Designing a minibinder for the leucine-responsive regulatory protein

The binder covers a patch of the leucine-responsive regulatory protein where an exposed strand runs beside a helix. The strand offers backbone hydrogen bonds, and the side chains around it mix hydrophobic surface with charged groups.

Target sequence: MSTKTRALDNQDRRILRALQKNARVSNAELAEQVGMSTTACWNRTRQLESEGYIRGYVALLDQQKLGLADIVLLEVTLDRHDDDALARFGAELATLTEVLEAYLVSGDYDYLVKVAVDGTAGYERFLREKLYKIAGIRHSRSMFALRCMKSIPSVQI

Starting binder, 93 residues long: GDDEDEVVITFEFENRRPTDDERVYEFVFFIRVGGQTGRFKVKVTVRNPKGSLSVAFRIAKKYLDLLRKSSSLEEAEAILEEFEEELERELRR

Co-folded model of the target and the binder:
């Protein structure tokens, strides 16, 4: 009856690291890479999924080929800092398709937001038609990312 | 070489709301030209914010195109002084 989330062992970590490099590998290839039988590898992988260590699998898309080559980092300060005002703003941000990441942060501003747009014109349109339609912004500051030096979709172990 | 003639331009944009009826727009340009780099602020107080963002960025586009043709930081600064003057003419009252 006492099924518990167990600590990751070295075999679990090998599976996770291999899948982070190529999640389209067959179970047979994965088992070979990590030094397990195919049955054990399959069971361990399913367990990692069911325990939530593996949250899902996604494709990584090329933003330039999709016409969304420009990343803008945006700092937003709100008029009000009560929990309701912060939560409402965050919920509005979460609906915007241009927004890739949005964080409620500690420090000199309230939200740090990462957006993908098509140039300065795309960014102006995003500000006018989306961001500045949300009530409560006192101050915003934005910076175009010149070059992405590193971006990974998940932590590495 | 031809690599010394490259003009590299980027900017930060700030929008502040000191009152319900006012906005302050600020562009901070970072410019490399003629092997030198400079940082320049262009700021305008906007009394009627309706439509003003689009106007500000349209004017900014014009001056970005001029900056790409500049050959020195002195020329770039003069171009940005004109940008600020045009922003003030179009957006300040």

The binder's first strand pairs with the target strand running from Arg138 to Phe144, while its first helix rests against target Glu124, Leu127, Arg128 and Tyr132. All structures and effects here come from computation, not experiment. Each round applies mutations to the running best, which is initially the starting binder. Target residues are always marked as such, and all others belong to the binder.

Q: In round 1, are Phe11Tyr, Glu12Arg, Glu14Pro and Arg16Val predicted to weaken the interaction?

A: Yes, greatly, and the starting binder stays. The variant cannot be placed reliably, so its contacts are unknown. Glu12 normally forms a salt bridge with target Arg141, which arginine might repel, and proline at 14 could distort the pairing strand. The contacts of Phe11 with target Phe144 and Arg16 with target His139 are also at stake.

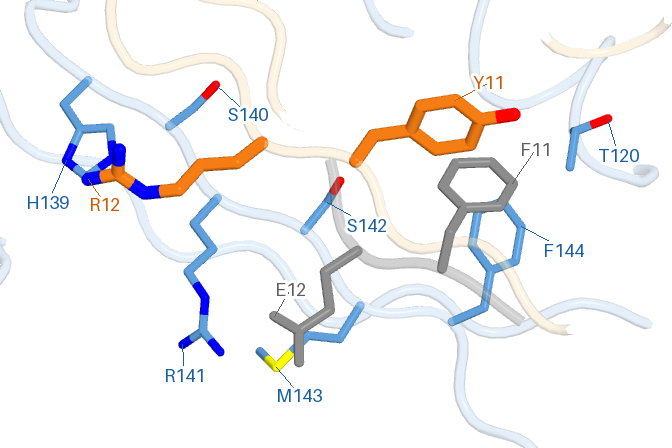
Phe11Tyr and Glu12Arg overlaid on the earlier pose near target Thr120, Arg141 and Phe144, with old side chains gray, new ones orange and target residues blue. In every panel, a dashed line is a polar contact in that particular model; only those that persist from model to model count as bonds in the text.

Q: Hypothetically, would round 2's Asn15Arg, Lys41Arg and Ser54Thr make binding worse or better?

A: Better, by prediction, and this becomes the running best. Arg15 trades asparagine's hydrogen bond to target Tyr132 for one to the backbone of target Ile137, while still lying against that tyrosine and pairing with target Ser140. Thr54 keeps serine's hydrogen bonds to target Glu124 and Arg128 and adds one from its backbone to the same glutamate. Position 41 has no lasting target contact. Either new bond could contribute, but neither is isolated.

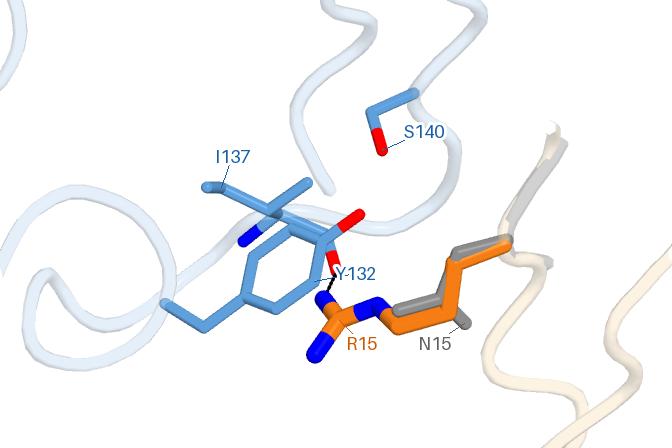
Asn15Arg beside target Tyr132, Ile137 and Ser140.

Q: True or false: relative to the running best, round 3's Phe11Leu, Phe13Met, Arg16Phe and Leu53Arg would favor binding.

A: False; they are predicted to disfavor it strongly and are dropped. No dependable binding arrangement emerges. In the running best, Leu53 nestles among target Glu124, Leu127, Arg128 and Tyr132, and Phe13 also touches target Leu127. A charge at 53 plausibly disrupts this cluster, though the other mutations may share the blame.

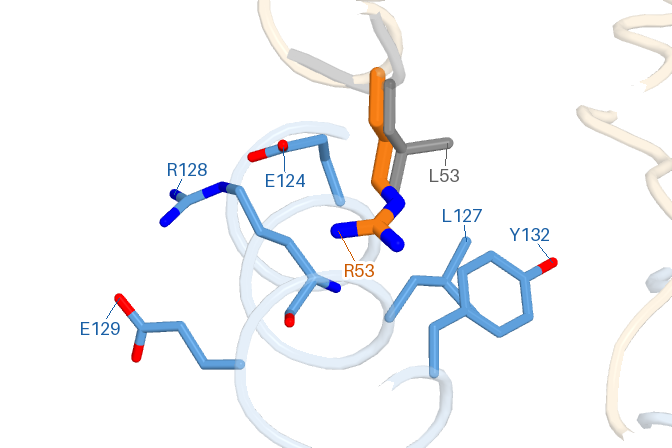
Leu53Arg overlaid on the earlier pose among target Glu124, Leu127, Arg128 and Tyr132.

Q: Assume round 4 introduces Glu12Asp, Phe13Glu, Arg15Asn and Leu53Gln. Is binding predicted to drop?

A: Yes, steeply, so the running best stands. The variant's position on the target is uncertain. Polar replacements for Phe13 and Leu53 probably suit the hydrophobic target Leu127 poorly, and the shorter side chains at 12 and 15 may fail to reach target Arg141 and Ile137.

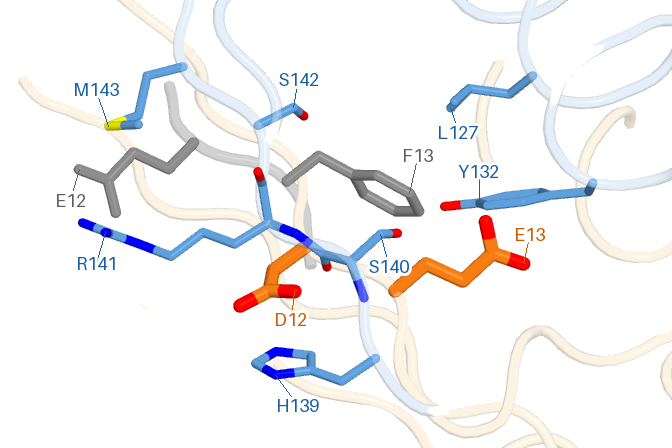
Phe13Glu and Glu12Asp overlaid on the earlier pose near target Leu127, Arg141 and Ser142.

Q: In round 5, do Glu12Gln and Phe57Asn help or hurt?

A: They hurt predicted binding badly and are discarded. The modelled complex is too uncertain to show contacts. Glutamine lacks the charge that pairs Glu12 with target Arg141, and asparagine lacks the ring that Phe57 lays against target Glu124 and Leu127. Either loss could matter.

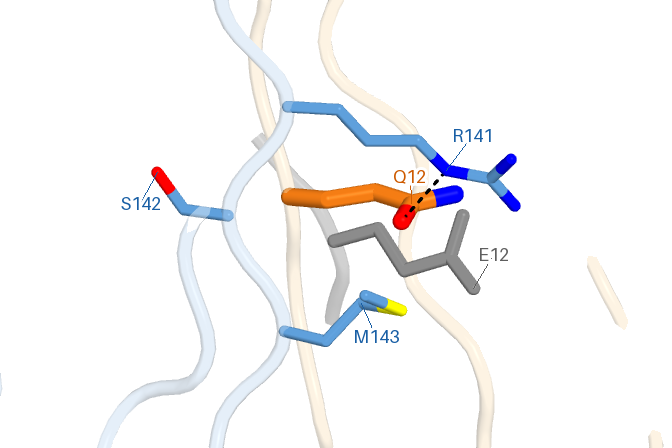
Glu12Gln beside target Arg141, Ser142 and Met143.

Q: Do round 6's Val8Glu, Phe11Leu, Glu14Asn and Lys61Asp weaken the interaction?

A: No, it is predicted to tighten, and all four carry forward. Previously unengaged positions now reach the target: Glu8 forms a salt bridge with target Arg147, and Asp61 hydrogen-bonds to target Thr120. Leu11 gives up phenylalanine's contact with that threonine but still touches target Phe144 and now pairs with its backbone. Asn14 stays against target Arg141, losing glutamate's salt bridge there and its hydrogen bond to target His139. Nearby, Glu12 gains packing against target Arg141, and Phe13 loses a hydrogen bond to target Ser142 while keeping their backbone pairing. The longer strand pairing and new polar contacts may outweigh the losses.

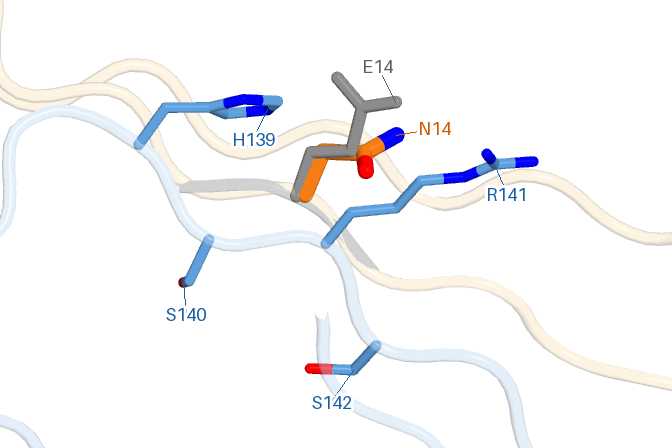
Glu14Asn beside target His139 and Arg141.

Q: Would round 7's Glu12Gln, Arg23Leu and Arg93Ile make binding worse or better?

A: Much worse, as computed, so none is kept. Gln12 holds target Arg141 by a hydrogen bond instead of a salt bridge. Along the strand, Glu8 parts from target Arg147 and Leu11 from target Phe144. Positions 23 and 93 make no steady contact with the target, which leaves the lost charge at 12 as the likeliest cause.

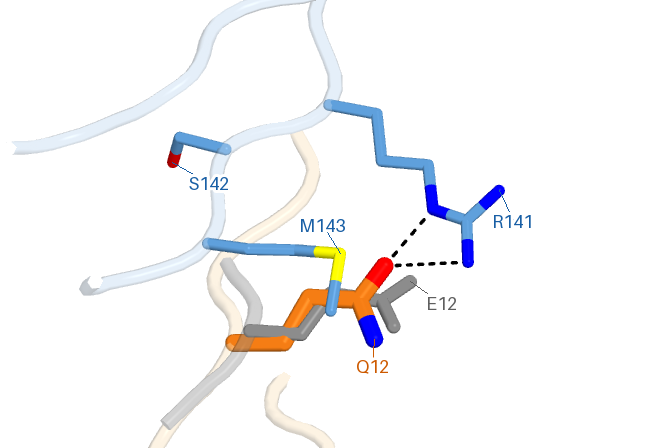
Glu12Gln with target Arg141, Ser142 and Met143.

Q: True or false: round 8's Asp3Ser, Glu12Gln, Thr54Ser and Lys69Arg would favor binding.

A: False; they are expected to disfavor it, and the running best holds. Ser54 preserves threonine's hydrogen bonds, and positions 3 and 69 lie outside the interface. Gln12 again reduces the salt bridge with target Arg141 to a hydrogen bond, suggesting that a similar shape cannot replace the charge.

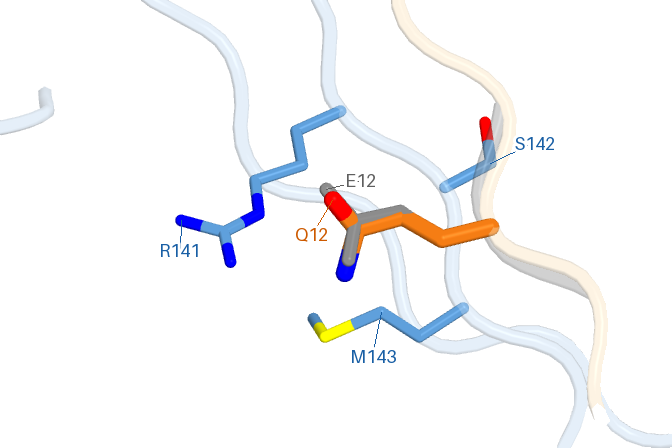
Glu12Gln near target Arg141 and Met143.

Q: Assume round 9 brings Arg16Glu, Val24Ile and Ser71Arg. Is binding predicted to drop?

A: No, it is predicted to stay about level, and the running best is retained. Arg16 rests on target His139, whereas Glu16 only grazes target Arg138 and His139. The other sites do not engage the target. A tolerated charge reversal suggests that the side chain at 16 contributes little.

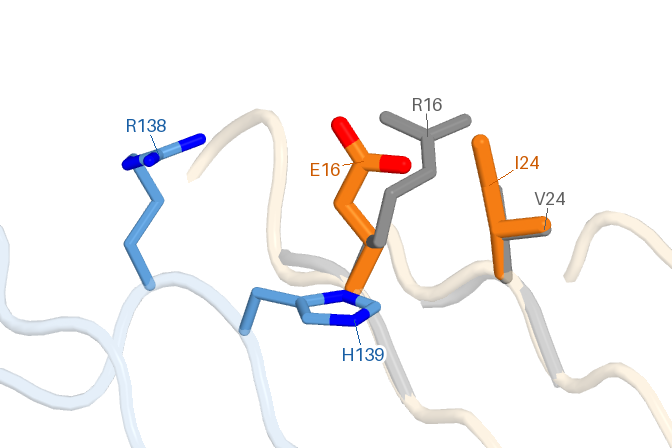
Arg16Glu and Val24Ile, shown with target Arg138 and His139.

Q: Do round 10's Glu12Trp, Arg15Val and Asp61Tyr help or hurt?

A: They hurt modelled binding severely and are set aside. Trp12 touches target Arg141 and Met143 without the salt bridge, and Val15 loses the hydrogen bond to target Ile137. Tyr61 replaces aspartate's bond to target Thr120 with packing and bonds to the backbone of target Thr120 and Ala121. Elsewhere, Glu8 loses target Arg147, Arg17 its bond to target Ile137, and Leu53 its contact with target Tyr132. The added aromatic bulk apparently cannot compensate.

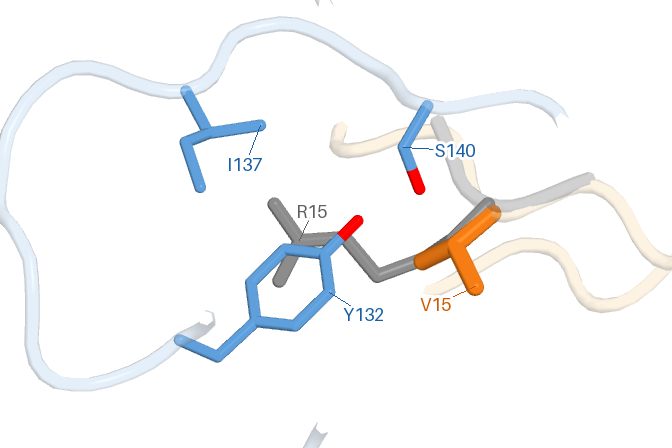
Arg15Val beside target Tyr132, Ile137 and Ser140.

Q: In round 11, do Glu8Gln, Arg16Leu, Leu53Gln and Phe57Asn weaken the interaction?

A: Yes, the predicted weakening is large, and the variant is rejected. It has no trustworthy placement. Making both Leu53 and Phe57 polar probably strips the hydrophobic cover from target Leu127, echoing rounds 3 to 5. Gln8 also lacks the charge to pair with target Arg147.

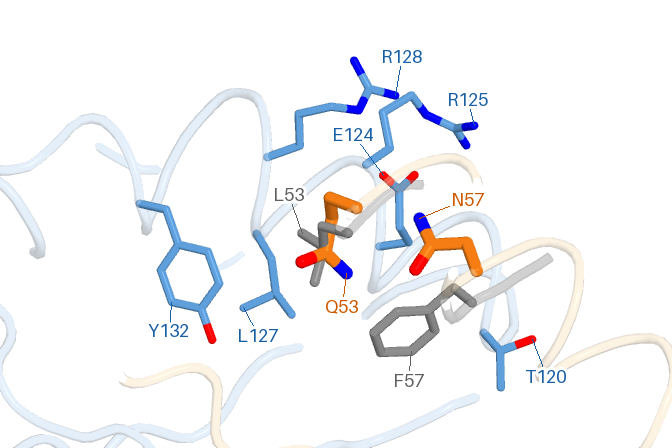
Leu53Gln and Phe57Asn overlaid on the earlier pose near target Glu124, Leu127, Arg128 and Tyr132.

Q: Hypothetically, would round 12's Arg23Leu and Lys69Arg make binding worse or better?

A: Better in the prediction, giving a new running best. Neither site contacts the target steadily, before or after. Arg15 and Arg17 even lose their hydrogen bonds to target Ile137, and Arg17 its salt bridge with target Asp79, so the contacts do not explain the gain. These mutations accompany Glu12Gln in rounds 7 and 8 respectively, which strengthens the case against that glutamine.

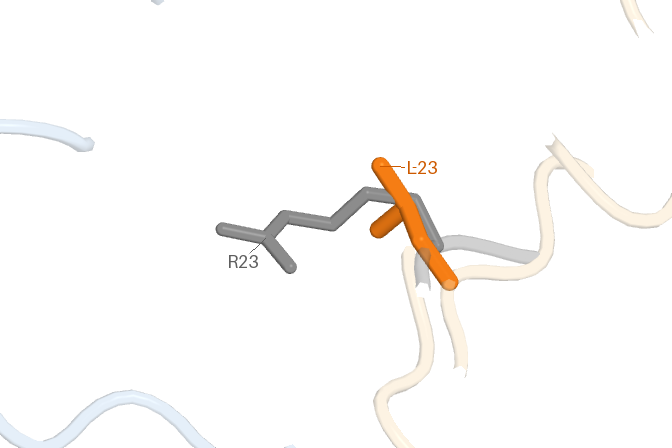
Arg23Leu, with no target residue near enough to draw.

Q: True or false: round 13's Glu12Gln, Arg15Phe, Arg16Glu and Lys43Arg would favor binding.

A: False; computed binding falls sharply, and nothing carries forward. Phe15 keeps arginine's contacts and also touches target Ile137, Glu16 stays on target His139, and position 43 is outside the interface. As in round 7, Gln12 forfeits the salt bridge with target Arg141 while Leu11 separates from target Phe144, again pointing toward position 12.

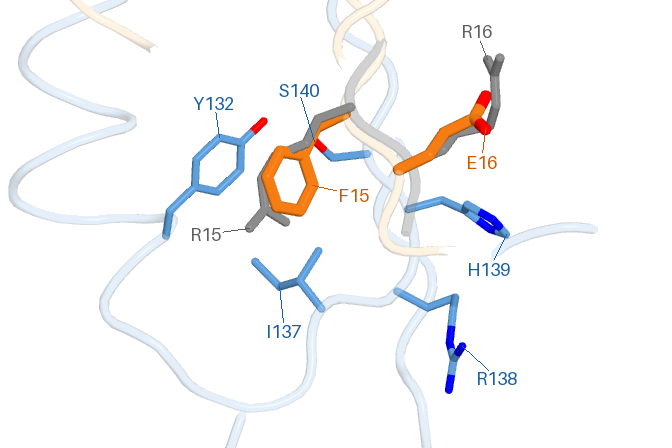
Arg15Phe and Arg16Glu beside target Tyr132, Ile137 and His139.

Q: Assume round 14 introduces Arg15Asn and Thr54Ser. Is binding predicted to drop?

A: Yes, it is predicted to drop, so Arg15 and Thr54 stay. Asn15 regains its hydrogen bond to target Tyr132 and Phe57 picks up target Thr120, but Ser54 lacks the backbone bond to target Glu124. This partial reversal of round 2 suggests that at least one of the two replaced residues is useful, without showing which.

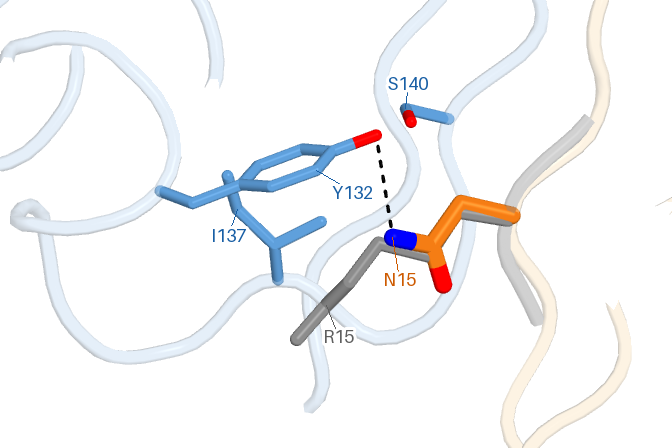
Arg15Asn beside target Tyr132, Ile137 and Ser140.

Q: In round 15, do Thr19Ser and Gly34Ala help or hurt?

A: They hurt predicted binding and are left behind. Both sit in loops with no persistent target contact in either form, so the interface offers no explanation. Glycine permits backbone turns that alanine resists, which might matter to the binder's fold.

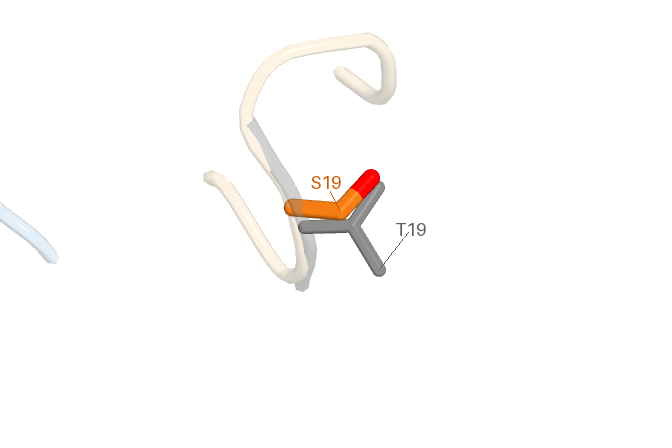
Thr19Ser, with no target residue within drawing range.

Q: Do round 16's Val55Arg, Leu66Arg and Glu84Gln weaken the interaction?

A: Yes, the modelled interaction weakens, and the running best is unchanged. None of these helix positions engages the target before or after. Replacing hydrophobic residues with arginine may unsettle the helix that presents Leu53 and Phe57, although the contacts do not show this.

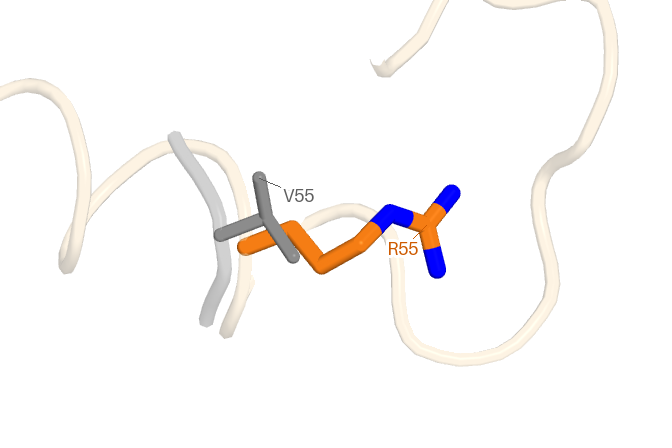
Val55Arg, with no target residue close enough to appear.

Q: Would round 17's Glu12Tyr and Arg15Ser make binding worse or better?

A: Far worse, by prediction, and both are dropped. No convincing complex forms in the model. Tyrosine cannot reproduce Glu12's salt bridge with target Arg141, and serine probably offers target Tyr132 less surface than Arg15 does.

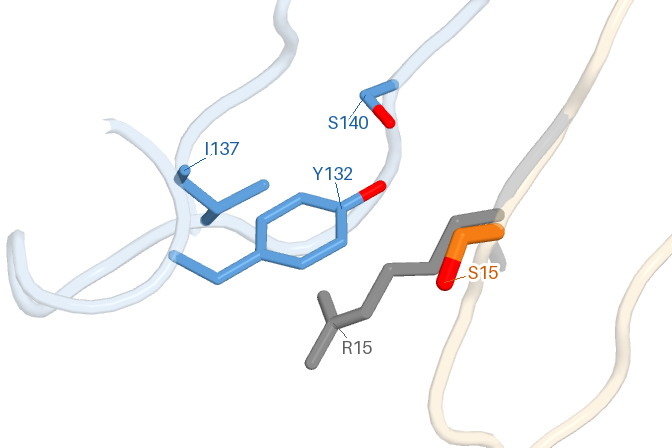
Arg15Ser beside target Tyr132, Ile137 and Ser140.

Q: True or false: round 18's Arg16Glu, Thr45Val and Pro49Arg would favor binding.

A: False; predicted binding is essentially unaffected, and the running best remains. Glu16 lies against target His139 as arginine does, and positions 45 and 49 stay unengaged. Arg17 recovers its bonds to target Asp79 and Ile137 without evident benefit.

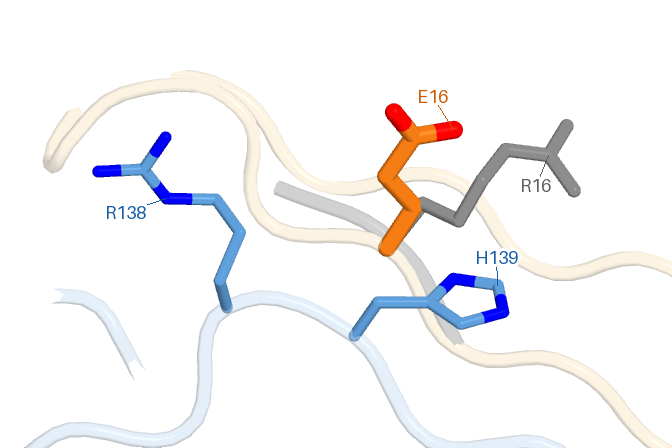
Arg16Glu beside target Arg138 and His139.

The best design overall comes from round 12 and is predicted to bind far better than the start, with a confidently modelled interface. It carries Val8Glu, Phe11Leu, Glu14Asn, Asn15Arg, Arg23Leu, Lys41Arg, Ser54Thr, Lys61Asp and Lys69Arg.

Final sequence: GDDEDEVEITLEFNRRRPTDDELVYEFVFFIRVGGQTGRFRVKVTVRNPKGSLTVAFRIADKYLDLLRRSSSLEEAEAILEEFEEELERELRR

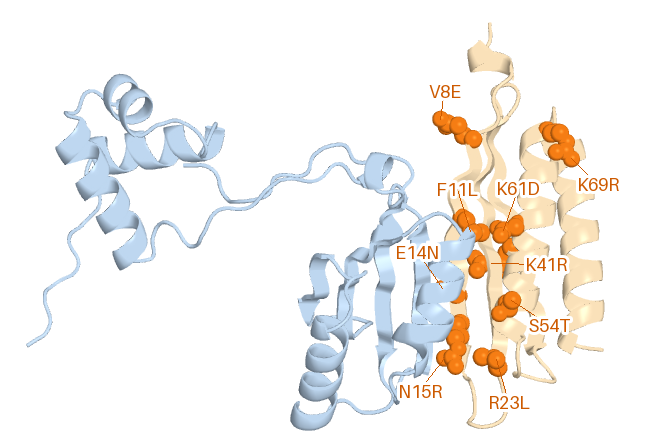
The final complex, with the target pale blue, the binder pale orange and side chains that differ from the start as orange spheres.

The predictions favor a binder strand whose residues 11, 13, 15 and 17 pair with the backbone of target Phe144, Ser142, Ser140 and Arg138. They favor glutamate at 12, facing target Arg141: every variant replacing it fares worse, although none changes it alone. Leucine at 11 and asparagine at 14 are accommodated, a long arginine at 15 suits target Tyr132, and position 16 tolerates either charge.

Against the target's helix, the predictions favor hydrophobic Phe13, Leu53 and Phe57 around target Leu127, bordered by Thr54 hydrogen-bonding to target Glu124 and Arg128, and Asp61 to target Thr120. Judging from grouped mutations, they argue against polar or charged residues in that hydrophobic cluster, proline in the pairing strand, and loss of the charge at 12. They also call for care with loop glycines and hydrophobic helix residues outside the interface.